Side-chain substitutions in a minibinder against a bacterial SET domain lysine methyltransferase

The starting design is an 85-residue helical minibinder that lies across strands and loops of its target, a bacterial SET domain-containing protein-lysine N-methyltransferase. All structures and outcomes here come from computation, not from experiment.

Target sequence: MTEIKSSPHIGRSARGVFARRTFHPGDVIEIAPVILIPNTQRALIRQTVLENYVFDWGGGSTAVALGYGSLYNHAYDPNAHYCQDIDRKTLEFSAIRDIAAGDEITVNYNGSSESSLPMWFEVKDRD

Starting design: SEKERRGILEIIKRALRKYEEHGSSERIRLSLANDIVYVGSTAYPGDEEVIEQFFSLLLEIRDPDVPVERVIERAREIGLLPPKQ

In silico complex, binder last:
Amino acid sequence: MTEIKSSPHIGRSARGVFARRTFHPGDVIEIAPVILIPNTQRALIRQTVLENYVFDWGGGSTAVALGYGSLYNHAYDPNAHYCQDIDRKTLEFSAIRDIAAGDEITVNYNGSSESSLPMWFEVKDRD
Amino acid sequence: SEKERRGILEIIKRALRKYEEHGSSERIRLSLANDIVYVGSTAYPGDEEVIEQFFSLLLEIRDPDVPVERVIERAREIGLLPPKQ
């Protein structure tokens, strides 16, 4: 289970998602459904607070996650990871290390972007 | 740690099953590749041998002509999935 509290982390808002129980690496924390935002509306979203809560969904689409899904804060050394399920339109959040009750749950938004994969692959292939 | 590695392998295994269930669309392939690279590099930072193995798997995932069965087999060969029982 999870709960929302004030967070000292720099992120999407002054709030964060905190664990109410222990999670172990590999445990599913949440499967959050998403609302897709078509590319034709992307510029409008940039003008709103929702810009701070969206995920890159690929193919020019973006998504807002329901449940707690858009509220997890970013960290470069996170304790969780999220995976897209394109067909079911969900994000699966899973622990990548032990998370104790009372800990904030964080993810690295840079590591799941489509744009980061081409860059990482390009660097690996260079001589 | 070993506990973290086992948990990360479970995350990767679930991601590979989504690939098997939903086919080989470019979006699914790219999403899976990102998951594997990110989770693997988080679990094995700076380990060149492990990074090379993930890179090899990434190339197979991105190739639309590589069947799902081959991707699963490769993941087993490099230790991302348990051996077939």

Binder helix 1 runs from target H24 and P25, past target I96 and S94, to target E92 and R88. Helix 2 covers target H81, C83 and I86 and reaches target L117, while helix 3 rests against target W120 and F121. Each variant is built on the best design so far, called the parent sequence. Target residues are always labelled as such, and all others belong to the binder.

The first variant, V39->Q, replaces a helix 2 valine that rests against target H81. The change is predicted to hurt binding badly. The variant has no reliable placement on the target, so its contacts cannot be read, but a polar amide may be a poor substitute for a hydrocarbon against the histidine ring.

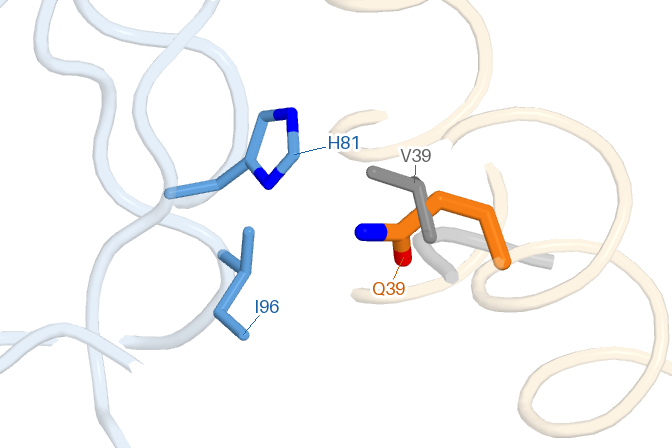
V39->Q beside target H81 and I96, with the old side chain in gray, the new one in orange and target residues in blue. Here and below, any dashes link polar atoms that lie close in one sampled model; the discussion ignores those that don't recur across predictions.

K18->R alters a helix 1 lysine that lies against target D85 and forms a salt bridge with target E92. The thing to know about this substitution is that it strengthens the modelled interaction. Arginine keeps both contacts, and its broad guanidinium group may suit this acidic patch better, although the contacts alone do not explain the gain. R18 enters the parent sequence.

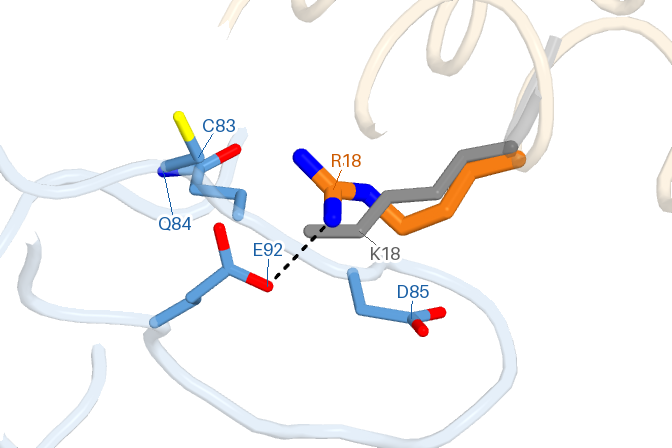
K18->R with target C83, Q84, D85 and E92.

V39->Q is next tried alongside R18, where the valine still sits on target H81. Were the binder to take it on, the expected result would be a large loss of binding. Glutamine forms a hydrogen bond to target H81, while Y38 loses touch with target G111. The bond apparently does not repay the cost of burying a polar group.

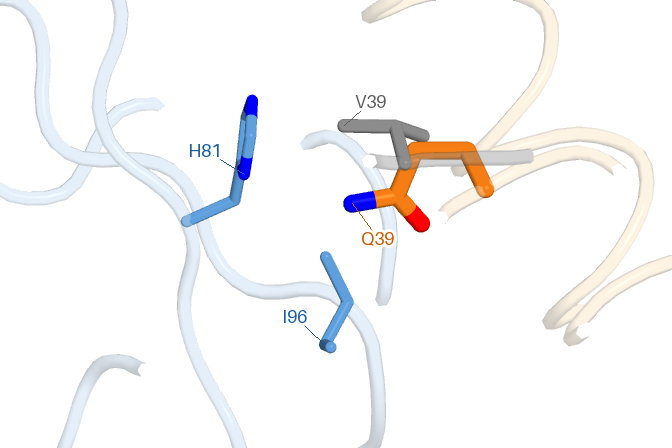
V39->Q near target H81 and I96.

K3->L + R14->N changes two basic residues of helix 1. K3 hydrogen-bonds to target H24, touches target P25 and pairs with target D98, while R14 pairs with target E92 and hydrogen-bonds to target S94 and the backbone of target G26. The double change severely hurts predicted binding, and no dependable pose emerges. Neither replacement can form a salt bridge, a plausible cause, but their effects cannot be separated.

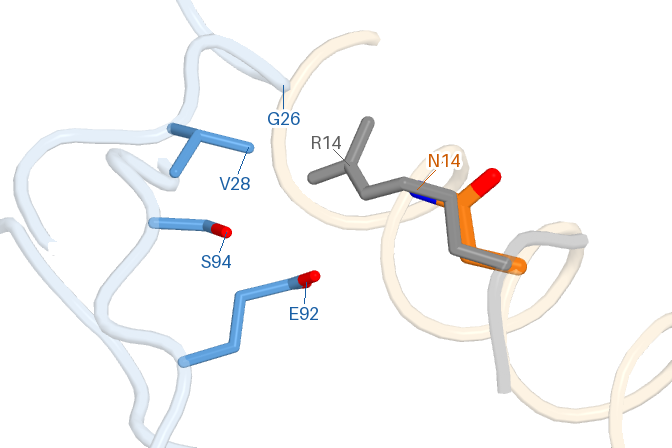
R14->N, overlaid on the parent's pose, with target G26, V28, E92 and S94.

R14->H + F55->Y replaces the same arginine, with its bonds to target G26, E92 and S94, and a helix 3 phenylalanine that has no consistent contact in the parent. The thing to know about this pair is that it greatly weakens the computed interaction. The binder's placement is uncertain. Histidine probably lacks the reach and charge for the arginine's network, though the tyrosine may also contribute.

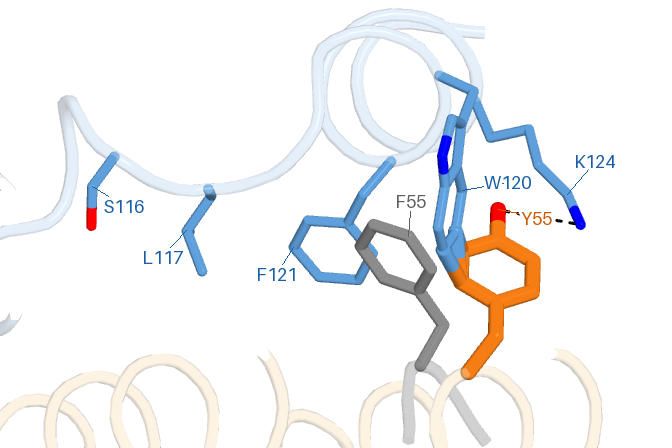
F55->Y with target L117, W120, F121 and K124.

G7->A adds a methyl group where helix 1 just grazes target P25 and G26. With this substitution, the predicted result would be a large loss of binding. Alanine touches target P25, but K3 loses its hold on target H24 and P25, and E4 comes close to the like charge of target D98. Glycine seems to allow a close approach that even a methyl disturbs.

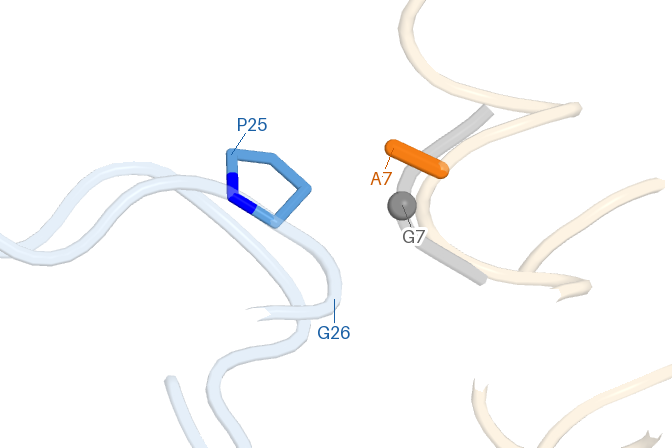
G7->A beside target P25 and G26.

K3->E + H22->L reverses the charge of the lysine that meets target H24, P25 and D98, and replaces a loop histidine hydrogen-bonded to target D87. The change hurts modelled binding. E3 finds no lasting partner, L22 touches target D87 without the hydrogen bond, and E4 leaves target R97. Either loss of polar contacts could be responsible.

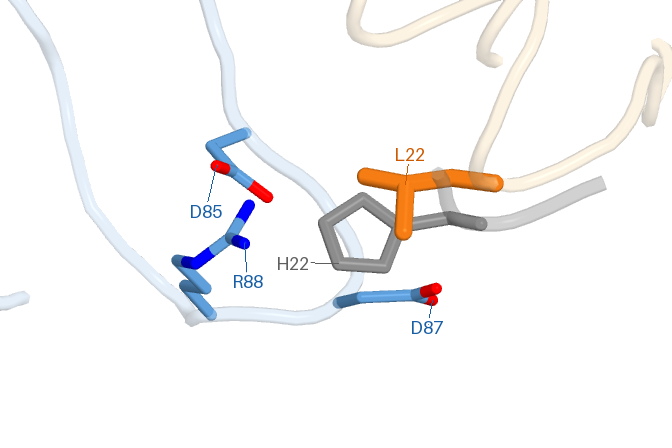
H22->L with target D85, D87 and R88.

N34->D + D35->T alters neighbours on helix 2. N34 hydrogen-bonds to the backbone of target S112, and D35 hydrogen-bonds to target H81 while lying against target C83. The thing to know here is that the pair is expected to weaken the interaction. D34 still touches target S112, T35 hardly reaches its neighbours, and both bonds disappear. Aspartate cannot donate as an amide does, and threonine is shorter than aspartate, so either may matter.

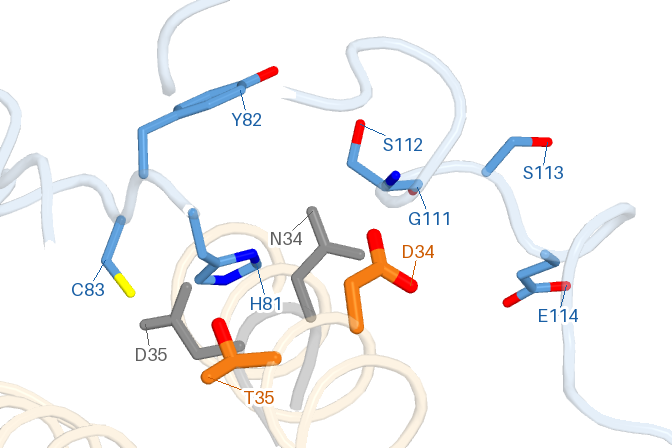
N34->D + D35->T with target H81, C83, G111 and S112.

E4->V + I28->S replaces a helix 1 glutamate lying on target P25 and R97 and a helix 2 isoleucine lying on target I86. Were the binder to take on both, the result would be an improvement in predicted binding. Neither new residue makes much contact, but R27 now settles on target I86 and Y38 hydrogen-bonds to the backbone of target N110. The gain may come from this rearrangement, with neither substitution isolated. Both join the parent sequence.

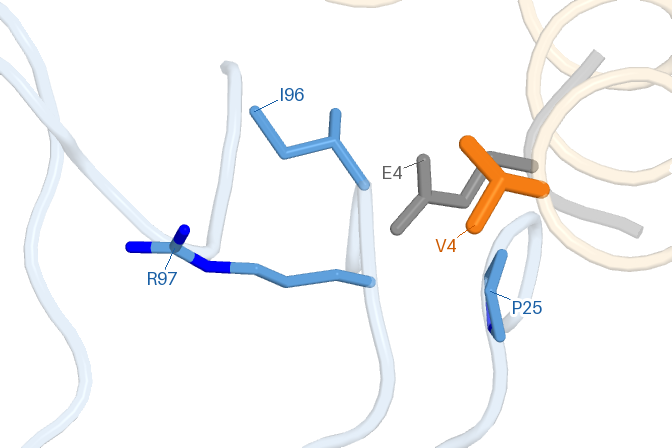
E4->V with target P25, I96 and R97.

G7->N + R62->V changes the glycine that skims target P25 and G26 and a helix 3 arginine touching target F121. The change is computed to hurt binding sharply, leaving no trustworthy pose. Crowding at position 7 would agree with the alanine result, although the loss of R62 cannot be ruled out as a cause.

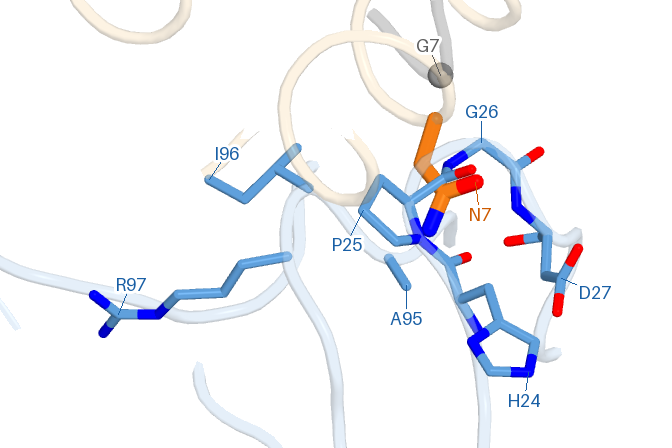
G7->N, overlaid on the parent's pose, with target H24, P25, G26 and I96.

S31->M lengthens a helix 2 serine that only brushes target Q84 and I86. The thing to know about it is that it weakens the predicted interaction. Methionine lies against both residues, but Y38 loses its contacts with target N110 and S116. The larger side chain may gain local packing at the price of shifting the helix.

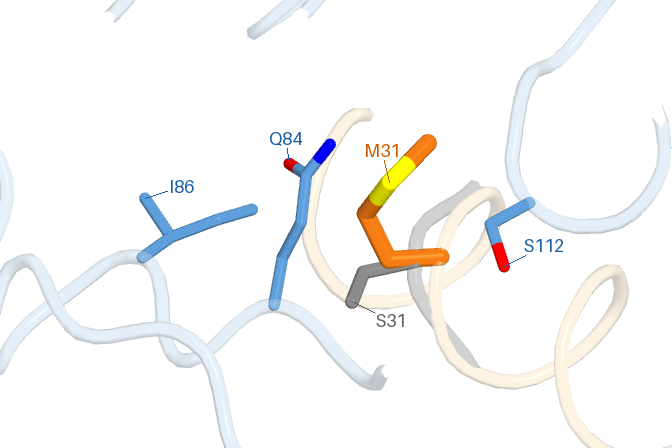
S31->M with target Q84, I86 and S112.

V39->L puts a longer aliphatic residue in place of the valine on target H81. Were the binder to adopt it, the modelled result would be better binding. Leucine keeps that contact and H22 gains a hydrogen bond to target R88. Given the glutamine results, extra reach seems useful when it is nonpolar. Y38 loses target N110 and S116 here too, so that loss alone is unlikely to explain the methionine outcome. L39 is carried forward.

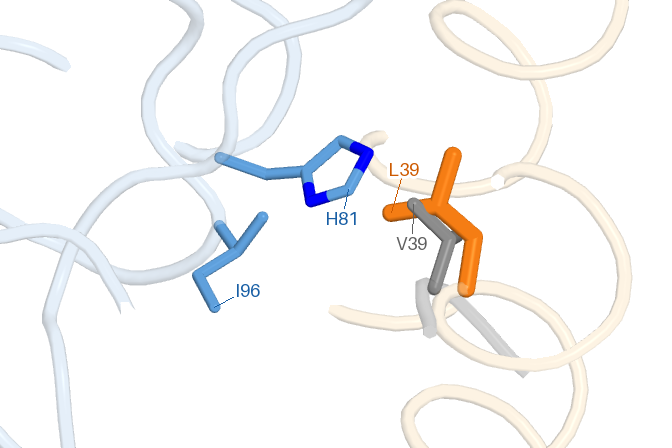
V39->L beside target H81 and I96.

V37->I enlarges a helix 2 valine that touches target L117 and P118. The change is predicted to be about neutral for binding. Isoleucine keeps target L117 and trades target P118 for target W120, apparently an even exchange of nonpolar contacts. The parent sequence keeps V37.

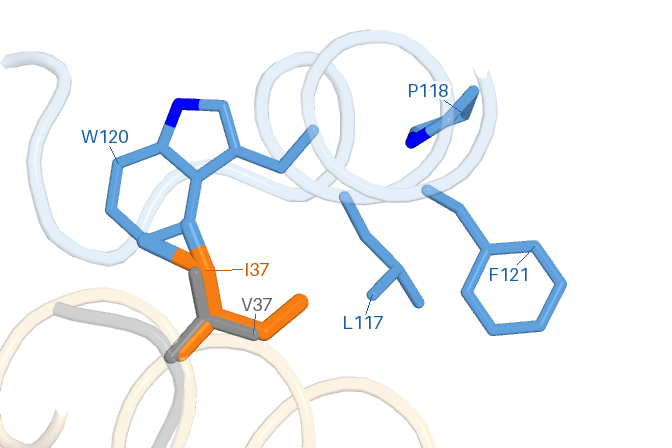
V37->I with target L117, P118, W120 and F121.

F55->W enlarges the helix 3 aromatic, which in the current parent lies against target F121 and K124. The thing to know is that it leaves the computed interaction essentially alone. Tryptophan touches only target F121, so the bigger ring seems to find nothing more to cover. F55 stays.

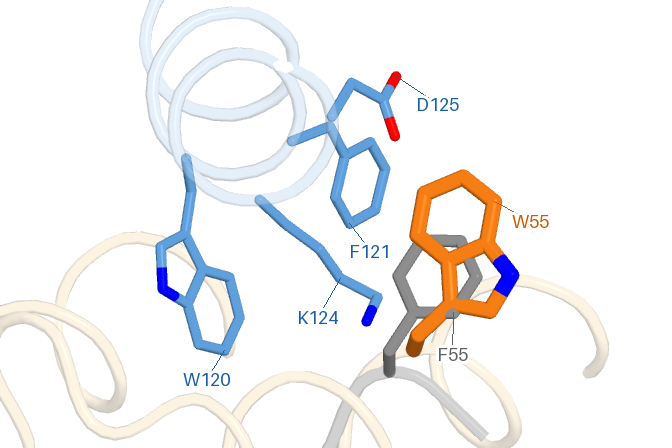
F55->W with target W120, F121, K124 and D125.

I11->E + S28->K introduces two charges, replacing a helix 1 isoleucine seated on target G26 and S94 and a serine at the fringe of target I86 and D87. With both, the expected result would be a severe loss of binding. No convincing pose is found. Burying a carboxylate where isoleucine sat is a likely cost, but the lysine is not tested separately.

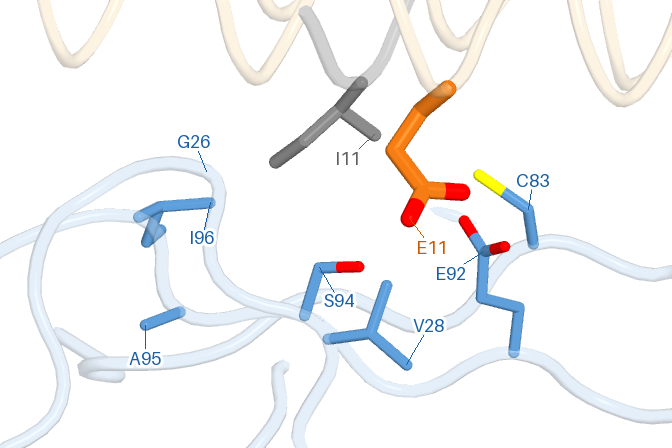
I11->E, overlaid on the parent's pose, with target G26, V28, S94 and I96.

I8->Y replaces the helix 1 isoleucine that meets target I96. The change hurts predicted binding. Tyrosine still meets target I96, and D35 gains a hydrogen bond to target S112, so the contacts do not account for the decline. A compact aliphatic side chain may simply fit better.

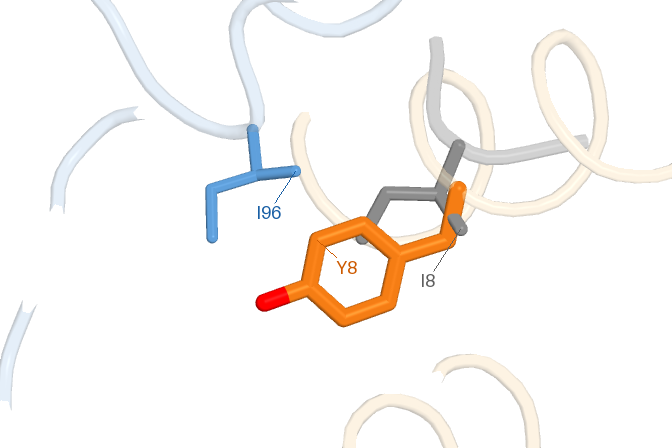
I8->Y beside target I96.

R18->Y + H22->Y replaces the arginine that touches target D85 and pairs with target E92, and the histidine that touches target D87 and hydrogen-bonds to target R88. The thing to know about the two tyrosines is that together they weaken the modelled interaction. Both lie against target R88, and Y18 hydrogen-bonds to target E92. These contacts probably fail to make up for the lost salt bridge and the histidine's bond.

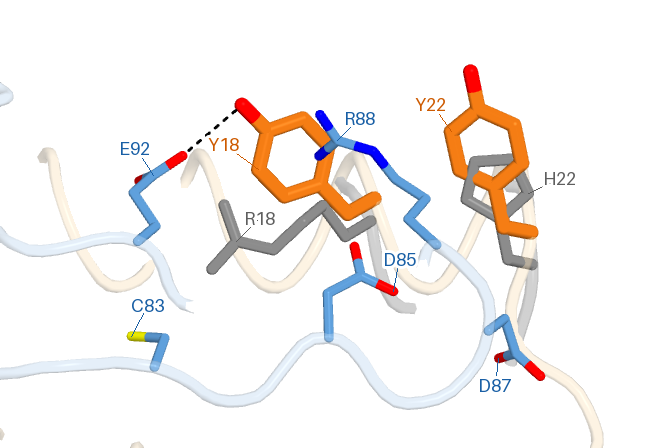
R18->Y + H22->Y with target D85, D87, R88 and E92.

V4->E + L58->A restores glutamate where valine scarcely reaches target P25 and I96, and trims a helix 3 leucine resting on target F121. Were the binder to take on both, predicted binding would improve. E4 again lies on target P25 and R97, A58 makes no regular contact, and I51 leaves target W120. Glutamate may suit the nearby arginine, or a slimmer helix 3 may seat more easily, and the variant cannot distinguish these. Both enter the parent sequence.

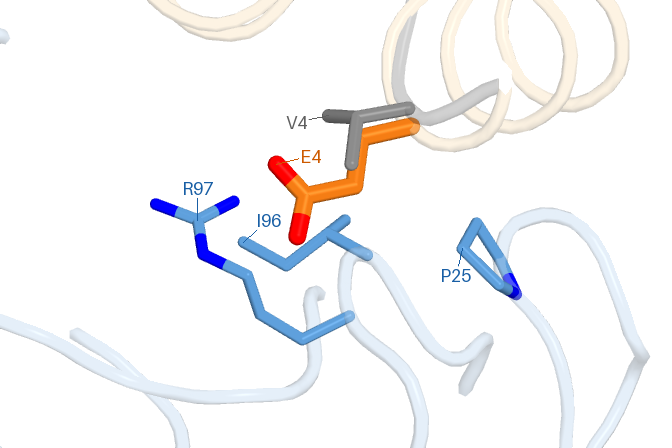
V4->E with target P25, I96 and R97.

R27->F replaces a helix 2 arginine lying across target W57, G58 and I86. The change is roughly neutral for computed binding. Phenylalanine keeps these contacts and adds target D56, while N34 touches target S112. The site seems to accept a ring about as well as arginine's long chain, and R27 stays.

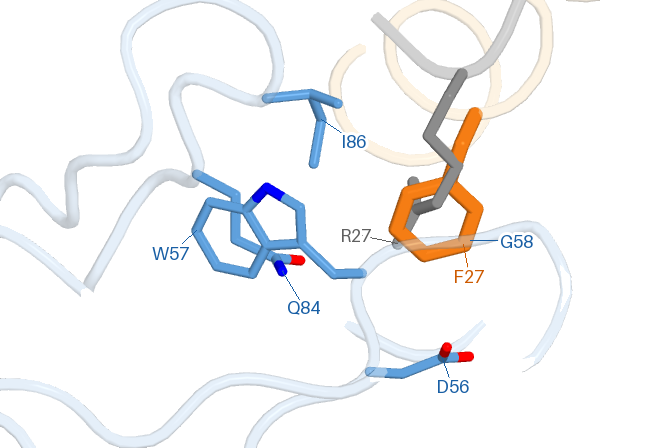
R27->F with target D56, W57, G58 and I86.

The best design overall carries K18->R + I28->S + V39->L + L58->A, with position 4 back at glutamate. It is predicted to bind far better than the starting design, and its interface is modelled with confidence.

Final design: SEKERRGILEIIKRALRRYEEHGSSERSRLSLANDIVYLGSTAYPGDEEVIEQFFSLALEIRDPDVPVERVIERAREIGLLPPKQ

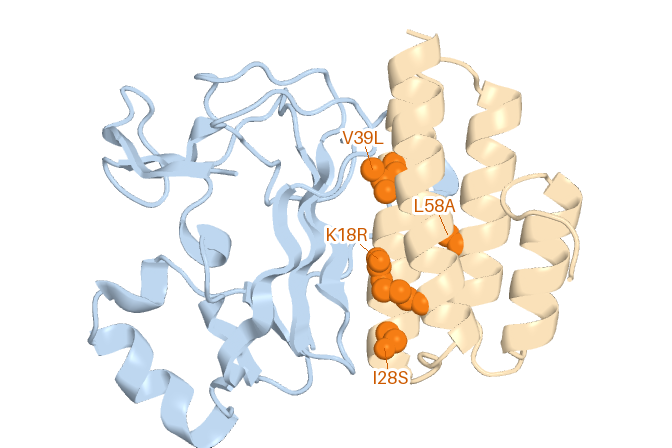
The whole final complex, with the target in pale blue, the binder in pale orange and side chains that differ from the start as orange spheres.

The predictions favor a helix 1 that lies close to the target and offers basic side chains to its acids: K3 to target D98, and R14 and R18 to target E92, with R14 also bonding to target G26 and S94. Arginine outranks lysine at 18 in a direct comparison, whereas the case for K3 and R14 rests on contacts and paired substitutions. Between them, the favored residues are glycine at 7, against target P25 and G26, and isoleucine at 8 and probably 11.

On helix 2, the predictions favor leucine at 39 against target H81, which D35 and Y38 also contact. In the best design, H22 and S28 hydrogen-bond to target R88 and D87 respectively. Positions 27, 37 and 55 each tolerate the one nonpolar alternative tried without a predicted gain, and a large side chain at 58 appears unnecessary.

The predictions argue against even a small side chain at 7, a polar amide at 39, tyrosine at 8 and methionine at 31. With less certainty, they also disfavor a charge at 11 and giving up the polar contacts of positions 3, 14, 18, 22 and 35. An added contact is not enough to improve predicted binding, and each one has to be weighed against how the rest of the binder sits.